The target is bacterial thioredoxin: MASQDVLILDAKTFDLEITKKGGGPLLVDFWAEWCGPCRIMGPIVDKVAARFKGTARVGKVDVDENQALAARYAVVSIPTLLLFKDGQVVEHLVGTTTEENLVRLIEQHNS

The starting antibody Fv, its heavy (H:) and light (L:) chains each numbered sequentially: VH: QVQLQQSGGGLVQPGGSMKIFCAASGFIFFMTELDWVRQSPEKGLEWVAEIIKFVNDYETYYAESVKGRFTITRDDSKSRMSLQMNSLRAEDTGIYYCSGILVSGIYWGQGTTVTVSS VL: DIQLTQTPLSLPVSLGDQASISCRSSQSLVDDEGDNLLHWYLQKPGQSPKLLIYKASKRFSGVPDRFSGSGSGTDFTLKISSVEAEDLGVYFCSQTLTGTTFGGGTKLEIK

Modelled complex:
Amino acid sequence: MASQDVLILDAKTFDLEITKKGGGPLLVDFWAEWCGPCRIMGPIVDKVAARFKGTARVGKVDVDENQALAARYAVVSIPTLLLFKDGQVVEHLVGTTTEENLVRLIEQHNS
Amino acid sequence: QVQLQQSGGGLVQPGGSMKIFCAASGFIFFMTELDWVRQSPEKGLEWVAEIIKFVNDYETYYAESVKGRFTITRDDSKSRMSLQMNSLRAEDTGIYYCSGILVSGIYWGQGTTVTVSS
Amino acid sequence: DIQLTQTPLSLPVSLGDQASISCRSSQSLVDDEGDNLLHWYLQKPGQSPKLLIYKASKRFSGVPDRFSGSGSGTDFTLKISSVEAEDLGVYFCSQTLTGTTFGGGTKLEIK
Repeated sequence: MASQDVLILDAKTFDLEITKKGGGPLLVDFWAEWCGPCRIMGPIVDKVAARFKGTARVGKVDVDENQALAARYAVVSIPTLLLFKDGQVVEHLVGTTTEENLVRLIEQHNS
Repeated sequence: QVQLQQSGGGLVQPGGSMKIFCAASGFIFFMTELDWVRQSPEKGLEWVAEIIKFVNDYETYYAESVKGRFTITRDDSKSRMSLQMNSLRAEDTGIYYCSGILVSGIYWGQGTTVTVSS
Repeated sequence: DIQLTQTPLSLPVSLGDQASISCRSSQSLVDDEGDNLLHWYLQKPGQSPKLLIYKASKRFSGVPDRFSGSGSGTDFTLKISSVEAEDLGVYFCSQTLTGTTFGGGTKLEIK
């Protein structure tokens, strides 16, 4: 079940989100429908989005529909999660991770 | 072209050690997560180990059946992942594959046979 | 752990034959969204394995429509309606519901 708190990002909406001032960190999950392990991250990013509602943002980018965006950020493997703060990548995770790890990373940049 | 080229393997006695390799080409190696998967007639394909990137470090994870005996490492300067296998048992016999999930698809090496027999 | 049993282990065919490969799971592979997290791969001689079918029945991009997947829960089938020389190799099923496990493989080869 996809959370309404998770942004579905394409190149245009991604650019709008990373240039926002005062929106807090943006966590982006790069994924594909055919990627089995990518399914593990869905429920986890939903929980993170709900937890940080109002203080950080969470989005997803489908790499099949957004190949140029994935290439722009050197996303080679999936799942990959990038944490943006003030338009810059501040954390890079390749592979699956836990809700606890993501919460810790977002809190480190949420000031 | 993305390729995962494997090497090493062969016959080893129980209790022995062996190291197998997976060399990558056609993609940015240090930006990837890679796995070892093995195959036997009794268990089919079995996930063995992975090495992932978490922030500034690599983290390693192992199947319970190999934990403490196997060590996955990577050498980014050679675009190569290795699996050091110690205290080998007959049940470790199989074909070992490296594998990765990239933006362009899912890739596997050609397989490396490890035989543990006296 | 979820075990996958493929049958047959070897499938000799003539070109143009229909082929059918079975994968049985020790547990249901249906997730919370109702998807069957069972996938099919082909490794042709000298090549990396390639995804054919994901979520039991969905063809990956570029896969010919002579490949079809069916089944749900614990019993799954891959069919090739008319075998071509380029279809020869080893077929694997894989599940991603809990961790990752694989079938033992089915070698499709010429009679």

All structures and binding effects here are computational predictions, with no experimental measurements behind them.

## Variant 1: In and around CDR-L2

What does L:Y54H + L:K55H + L:F60V do to the starting design?

Prediction: Computed binding goes down sharply, and no reliable pose emerges. In the starting design, framework residue L:Y54 lies against the target's E33 and W34, L:K55 forms a salt bridge with E33, and L:F60 rests on W34. Giving up a positive charge and aromatic surface together probably undermines this patch, though the individual effects can't be separated.

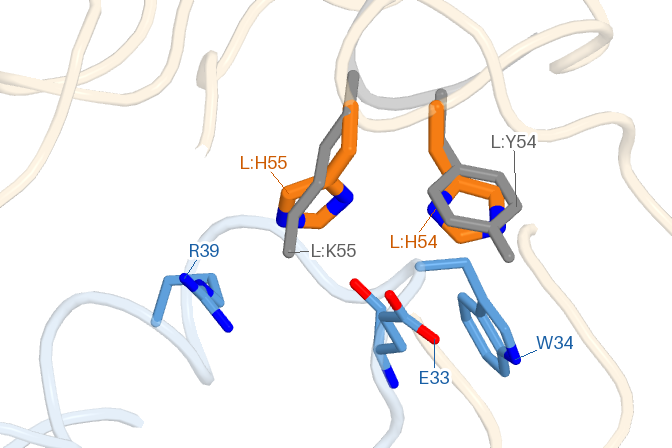
L:Y54H and L:K55H near target E33, W34 and R39, with old side chains gray, new ones orange and target residues blue. Each close-up shows one of several predicted models, with close polar atoms joined by dashes; the text counts only contacts that most of the models share.

## Variant 2: Three separate loops

How does H:F27W + H:I52Q + L:T96S fare?

Prediction: Computed binding goes far down, leaving no dependable model of the complex. Originally, H:F27 in CDR-H1 touches target V76, H:I52 in CDR-H2 grazes V94 and T96, and L:T96 in CDR-L3 sits against G36. A larger ring, a new polar group or a lost methyl could each be responsible.

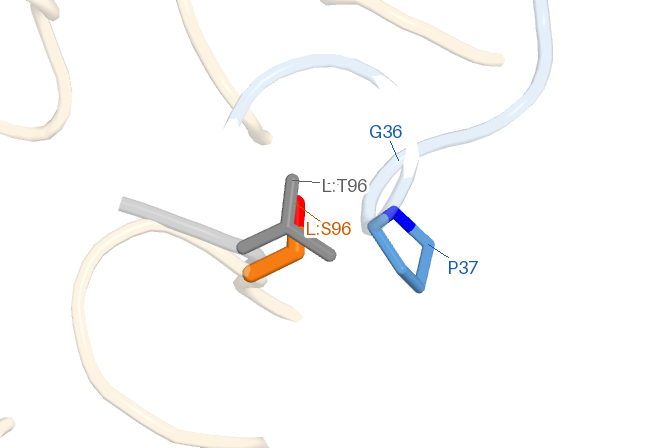
L:T96S beside target G36 and P37, with the variant laid onto the earlier pose.

## Variant 3: An aromatic in CDR-H2

What happens with H:K53F alone?

Prediction: Computed binding goes down steeply, and the pose becomes uncertain. H:K53 packs against V94 on a target strand. Phenylalanine might seem a natural partner for valine, but its broad, rigid ring may not fit where a flexible lysine does. The starting design remains the running best.

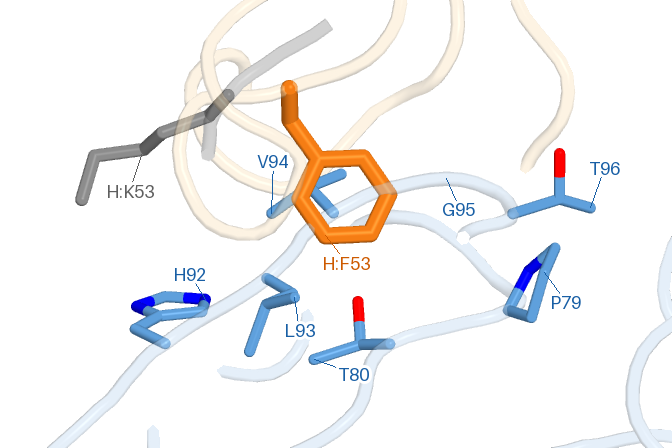
H:K53F laid onto the earlier pose, near target P79, H92, V94 and T96.

## Variant 4: CDR-H1 and CDR-H2 together

What comes of H:F30V + H:K53I + H:V55N?

Prediction: Computed binding goes up, making this the running best. H:I53 keeps the contact with target V94 and adds a backbone-to-backbone hydrogen bond with T96. Where H:V55 leaned on target L105, H:N55 hydrogen bonds to T97 and pairs its backbone with T96. Position H:30 has no steady contact before or after.

CDR-H2 appears to settle along the target's threonine loop, whose polar groups suit asparagine. The gain belongs to the three mutations as a set.

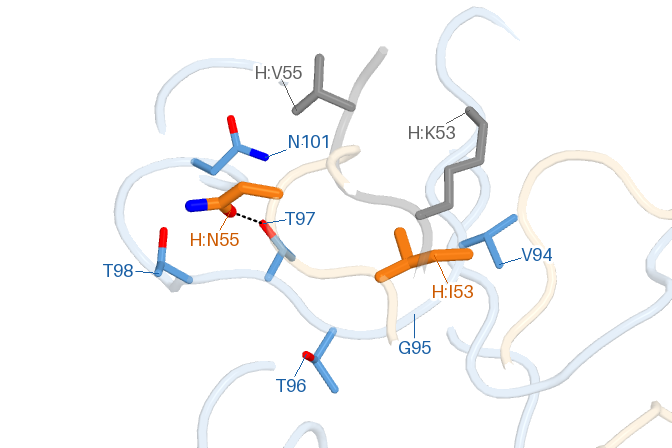
H:V55N and H:K53I near target V94, T96 and T97, with the old binder laid onto the new pose.

## Variant 5: Two prolines and a tyrosine

How does the running best respond to H:F54Y + H:V103P + L:Y54P?

Prediction: Computed binding goes down by a wide margin. H:V103 in CDR-H3 hydrogen bonds through its backbone to target V76 and Q67. Proline still packs here but loses those bonds, plausibly in part because it has no backbone NH.

Meanwhile, H:Y54 keeps phenylalanine's contacts with target T96 and T97 but loses T98, and L:P54 keeps W34 but loses E33. CDR-H1 trades packing on V76 and V94 for hydrogen bonds to S77 and I78, which evidently doesn't compensate.

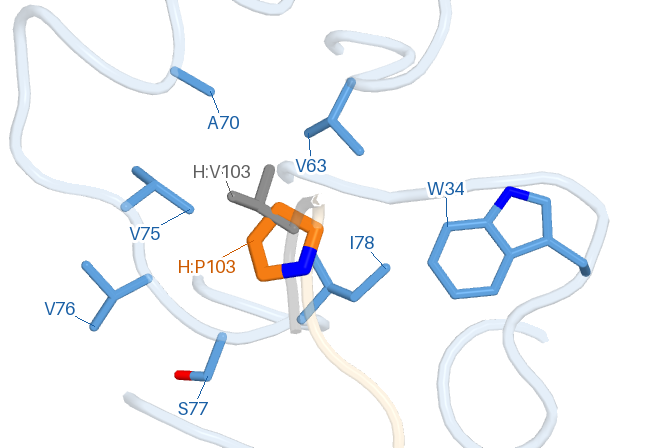
H:V103P among target V63, V76, S77 and I78.

## Variant 6: Proline in CDR-H3

What is the effect of H:I106P?

Prediction: Computed binding holds steady, so the running best stays. Both isoleucine and proline rest on target W34, while a few contacts shift elsewhere. The tryptophan seems content with either nonpolar partner, and H:106 has no backbone bond to the target to lose.

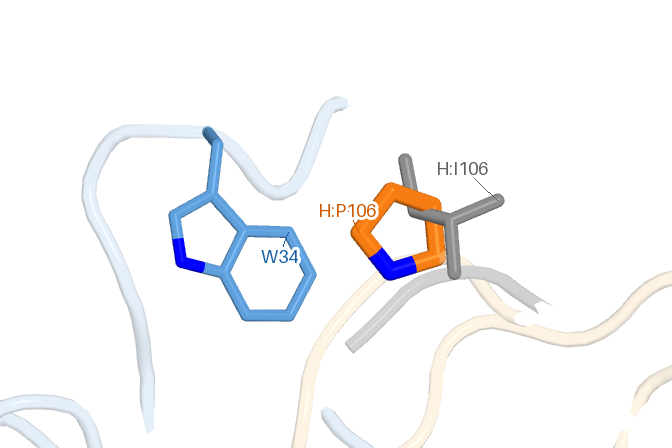
H:I106P against target W34.

## Variant 7: The edge of CDR-H2

Where does H:N56I take the design?

Prediction: Computed binding goes down. H:N56 only brushes target H92, L93 and V94, and isoleucine brushes just L93. Such faint contacts don't explain the drop. Asparagine may support a loop shape that a branched side chain resists.

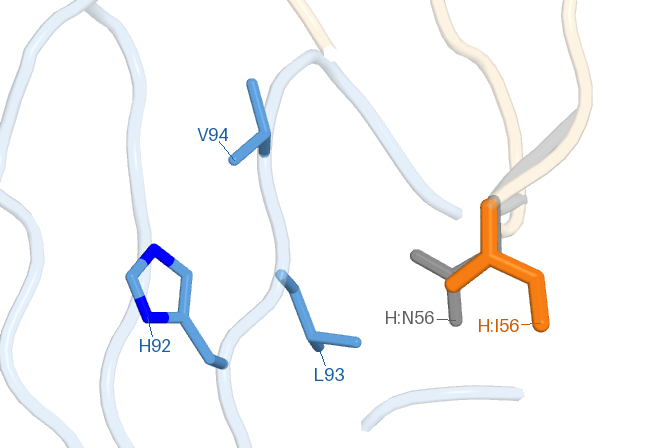
H:N56I near target H92, L93 and V94.

## Variant 8: Valine at H:55

What if H:N55V restores the starting residue?

Prediction: Computed binding goes down heavily, with no trustworthy pose. H:N55 bonds to target T96 and T97, and valine's side chain cannot hydrogen bond. The starting design accommodates valine, so the preference for asparagine probably depends on the accompanying changes at H:30 and H:53.

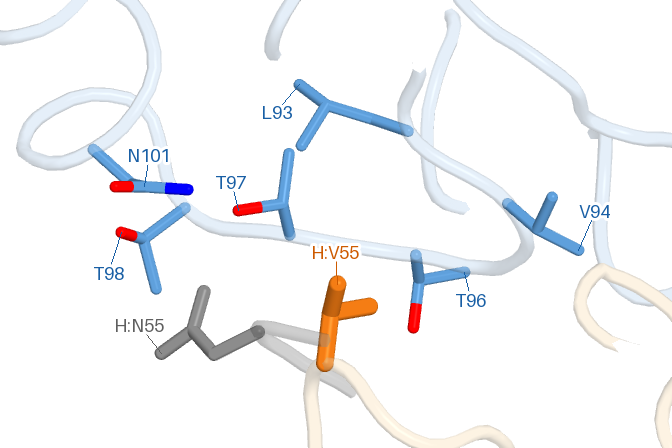
H:N55V laid onto the earlier pose, near target T96, T97 and N101.

## Variant 9: An acid in CDR-L3

What does L:T96D do?

Prediction: Computed binding goes up, and the mutation joins the running best. L:T96 only skims target R39, whereas aspartate forms a salt bridge and a backbone hydrogen bond with it. L:D31 gives up its own salt bridge to R39, so the arginine changes partners, apparently for a better placed one. H:V103 also picks up target A70 and S77.

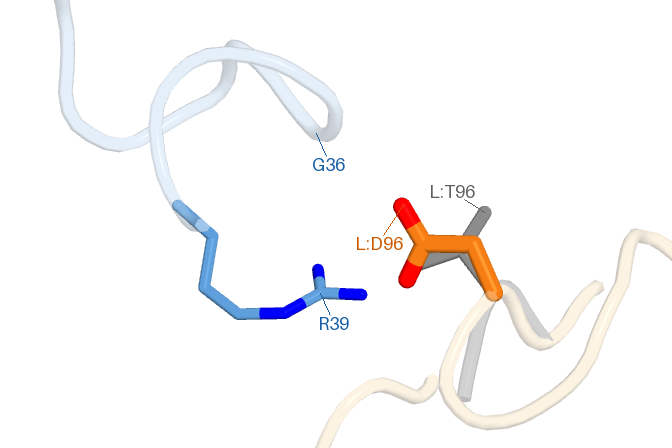
L:T96D beside target G36 and R39.

## Variant 10: Phenylalanine at H:55

How does H:N55F compare with the running best?

Prediction: Computed binding goes down. The ring packs on target L105, but the bonds to T96 and T97 disappear. H:I53 moves its backbone pairing from T96 to V94, and H:F54 loses T96 and T98. Despite new CDR-H1 contacts, a hydrophobic residue again seems a poor trade for asparagine's hold on the threonine loop.

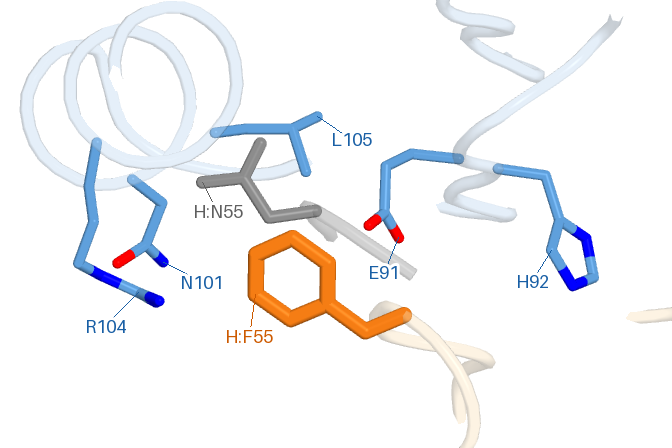
H:N55F near target H92, N101 and L105, with the old binder laid onto the new pose.

## Variant 11: Both CDR3 loops

What follows from H:I106Y + L:D96Y + L:L97I?

Prediction: Here computed binding goes down. H:Y106 stays on target W34 and adds a hydrogen bond to the G36 backbone. L:Y96 packs on G36 but gives up aspartate's bonds to R39, and L:I97 loses leucine's faint touch on that arginine. The missing salt bridge is a likely cause, though it isn't tested alone here.

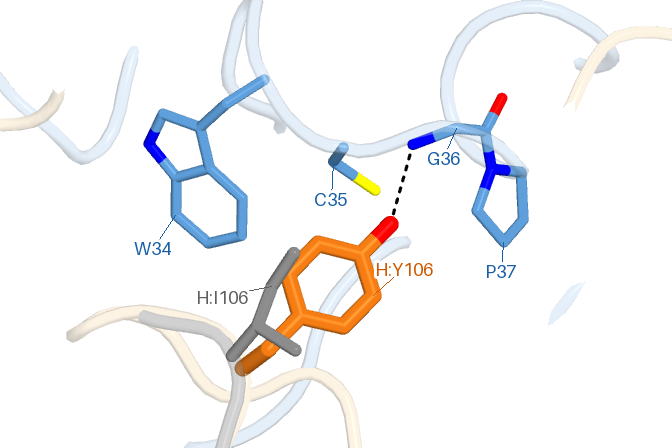
H:I106Y alongside target W34, C35, G36 and P37.

## Variant 12: Serine in CDR-H1

Does H:M31S make a difference?

Prediction: Computed binding is essentially unchanged, and methionine stays. H:M31 only grazes target S77 and V94. Serine packs on V94, while H:V103 loses A70. The long side chain appears to contribute little.

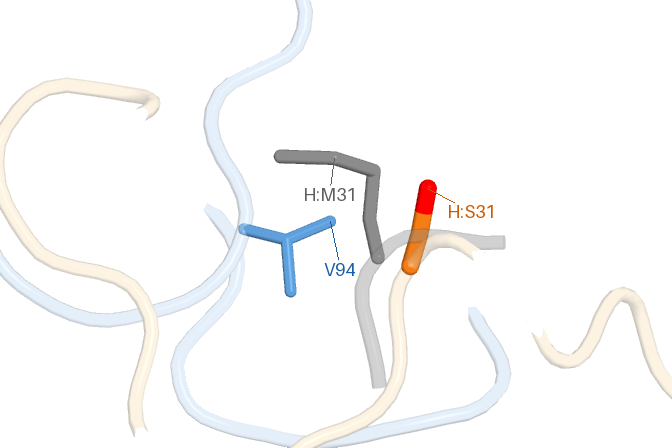
H:M31S next to target V94.

## Variant 13: Glycine in CDR-H1

What happens with H:I28G?

Prediction: Computed binding goes up, giving a new running best. H:I28 has no steady target contact, and glycine only just reaches V76, so the effect looks indirect. H:F29 now packs on target V76, the H:V30 backbone bonds to S77, and H:T32 bonds to the I78 backbone. CDR-H3 gives up some packing on A70, S77 and I78.

Glycine's flexibility may let CDR-H1 settle against the target. Similar hydrogen bonds appear in variant 5, so they alone don't guarantee a gain.

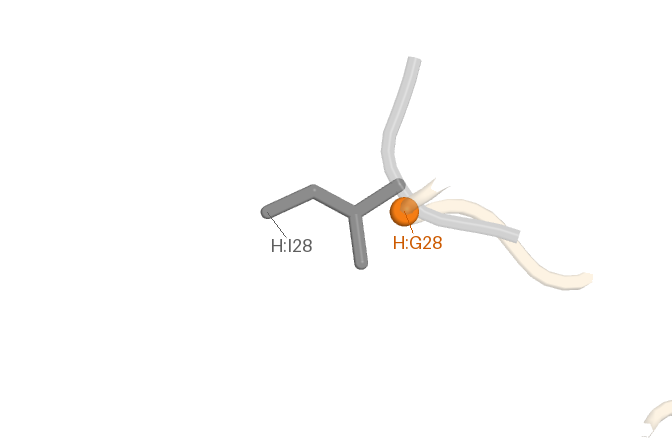
H:I28G, with no target residue close enough to be drawn.

## Variant 14: Three heavy-chain positions

How does H:M31P + H:E33Q + H:Y58F fare?

Prediction: Computed binding stays about level, and none of these is kept. H:P31 faintly touches target S77, where methionine now has no steady contact. H:Q33 packs on P37 as glutamate does, and H:58 stays clear of the target with either ring. A little extra packing elsewhere brings no clear benefit.

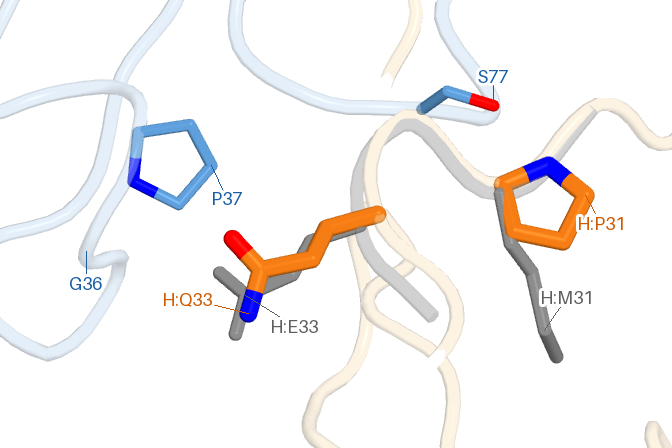
H:E33Q and H:M31P near target G36, P37 and S77.

## Variant 15: Around the target's tryptophan

What about H:I106L + L:Y54L + L:F60Y?

Prediction: There is no real change in computed binding, so the running best stands. All three positions still pack on target W34, and L:L54 keeps the contact with E33. Unlike variant 1, this set preserves both L:K55 and substantial hydrophobic surface, which may be why it is tolerated.

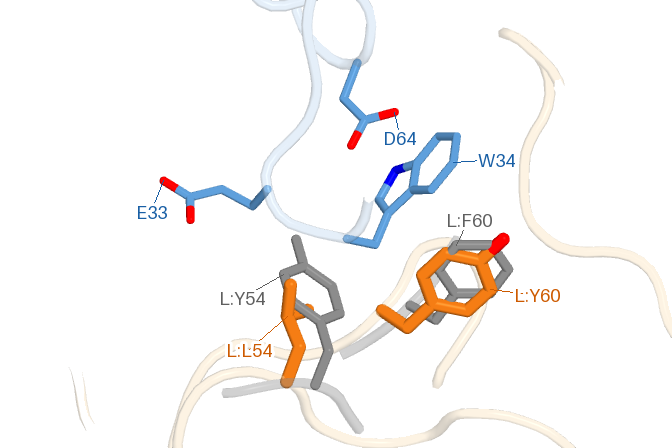
L:Y54L and L:F60Y near target E33, W34 and D64.

## Variant 16: An amide at H:33

What does H:E33Q do by itself?

Prediction: Computed binding stays put, and glutamate is retained. Either side chain packs on target P37, suggesting that shape matters more here than charge. H:F29 loses its contact with V76 at no evident cost.

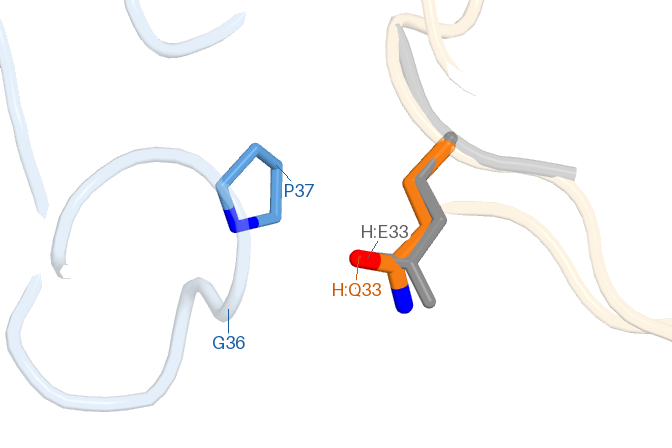
H:E33Q beside target G36 and P37.

## Variant 17: Glutamate in CDR-L3

What is the effect of L:T98E?

Prediction: Computed binding is about the same, and the mutation is not kept. Neither residue makes steady contact with the target, and the H:F29 contact with V76 again drops out. Unlike L:D96, this acid finds no partner.

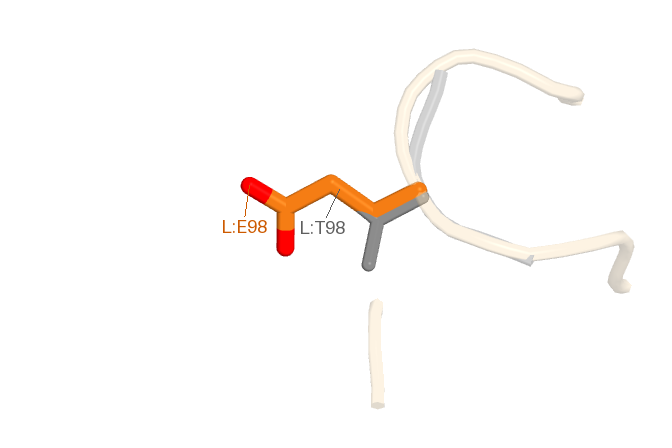
L:T98E, with no target residue near enough to be drawn.

## What the predictions favor

The overall best is variant 13, carrying H:I28G + H:F30V + H:K53I + H:V55N + L:T96D. Its computed binding is far above the starting design's, and its interface is modelled with confidence.

Its sequence is: VH: QVQLQQSGGGLVQPGGSMKIFCAASGFGFVMTELDWVRQSPEKGLEWVAEIIIFNNDYETYYAESVKGRFTITRDDSKSRMSLQMNSLRAEDTGIYYCSGILVSGIYWGQGTTVTVSS VL: DIQLTQTPLSLPVSLGDQASISCRSSQSLVDDEGDNLLHWYLQKPGQSPKLLIYKASKRFSGVPDRFSGSGSGTDFTLKISSVEAEDLGVYFCSQDLTGTTFGGGTKLEIK

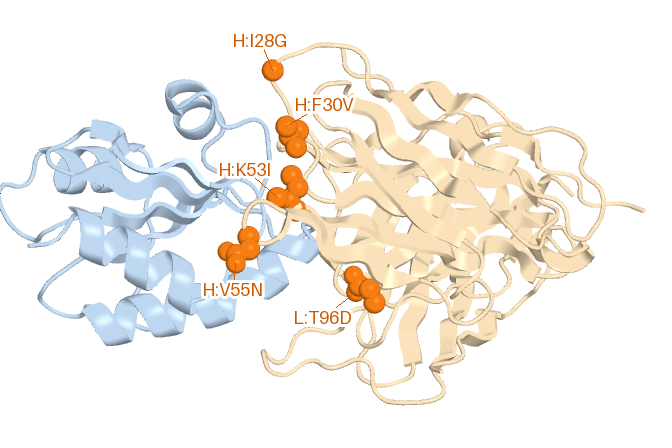
The whole final complex, with the target pale blue, the binder pale orange and side chains that differ from the start as orange spheres.

Along target V94 to T98, the predictions favor backbone pairing backed by fitting side chains: isoleucine at H:53, phenylalanine at H:54 and a hydrogen-bonding asparagine at H:55. At target V76 to I78, they favor the backbone bond from H:V103 and a CDR-H1 that can lie close, with glycine at H:28.

Target W34 takes nonpolar cover from H:101, H:106, L:54 and L:60, with some latitude in shape at the last three. The charges on either side take opposite partners: L:K55 and L:K58 for target E33, and L:D96 for target R39.

The predictions argue against phenylalanine at H:53, hydrophobic replacements for H:N55 or H:N56, and, on evidence from combined mutations only, proline at H:103 or removing the charges at L:55 and L:96. Added charge or hydrophobic surface is favored only where the target offers a well-placed partner.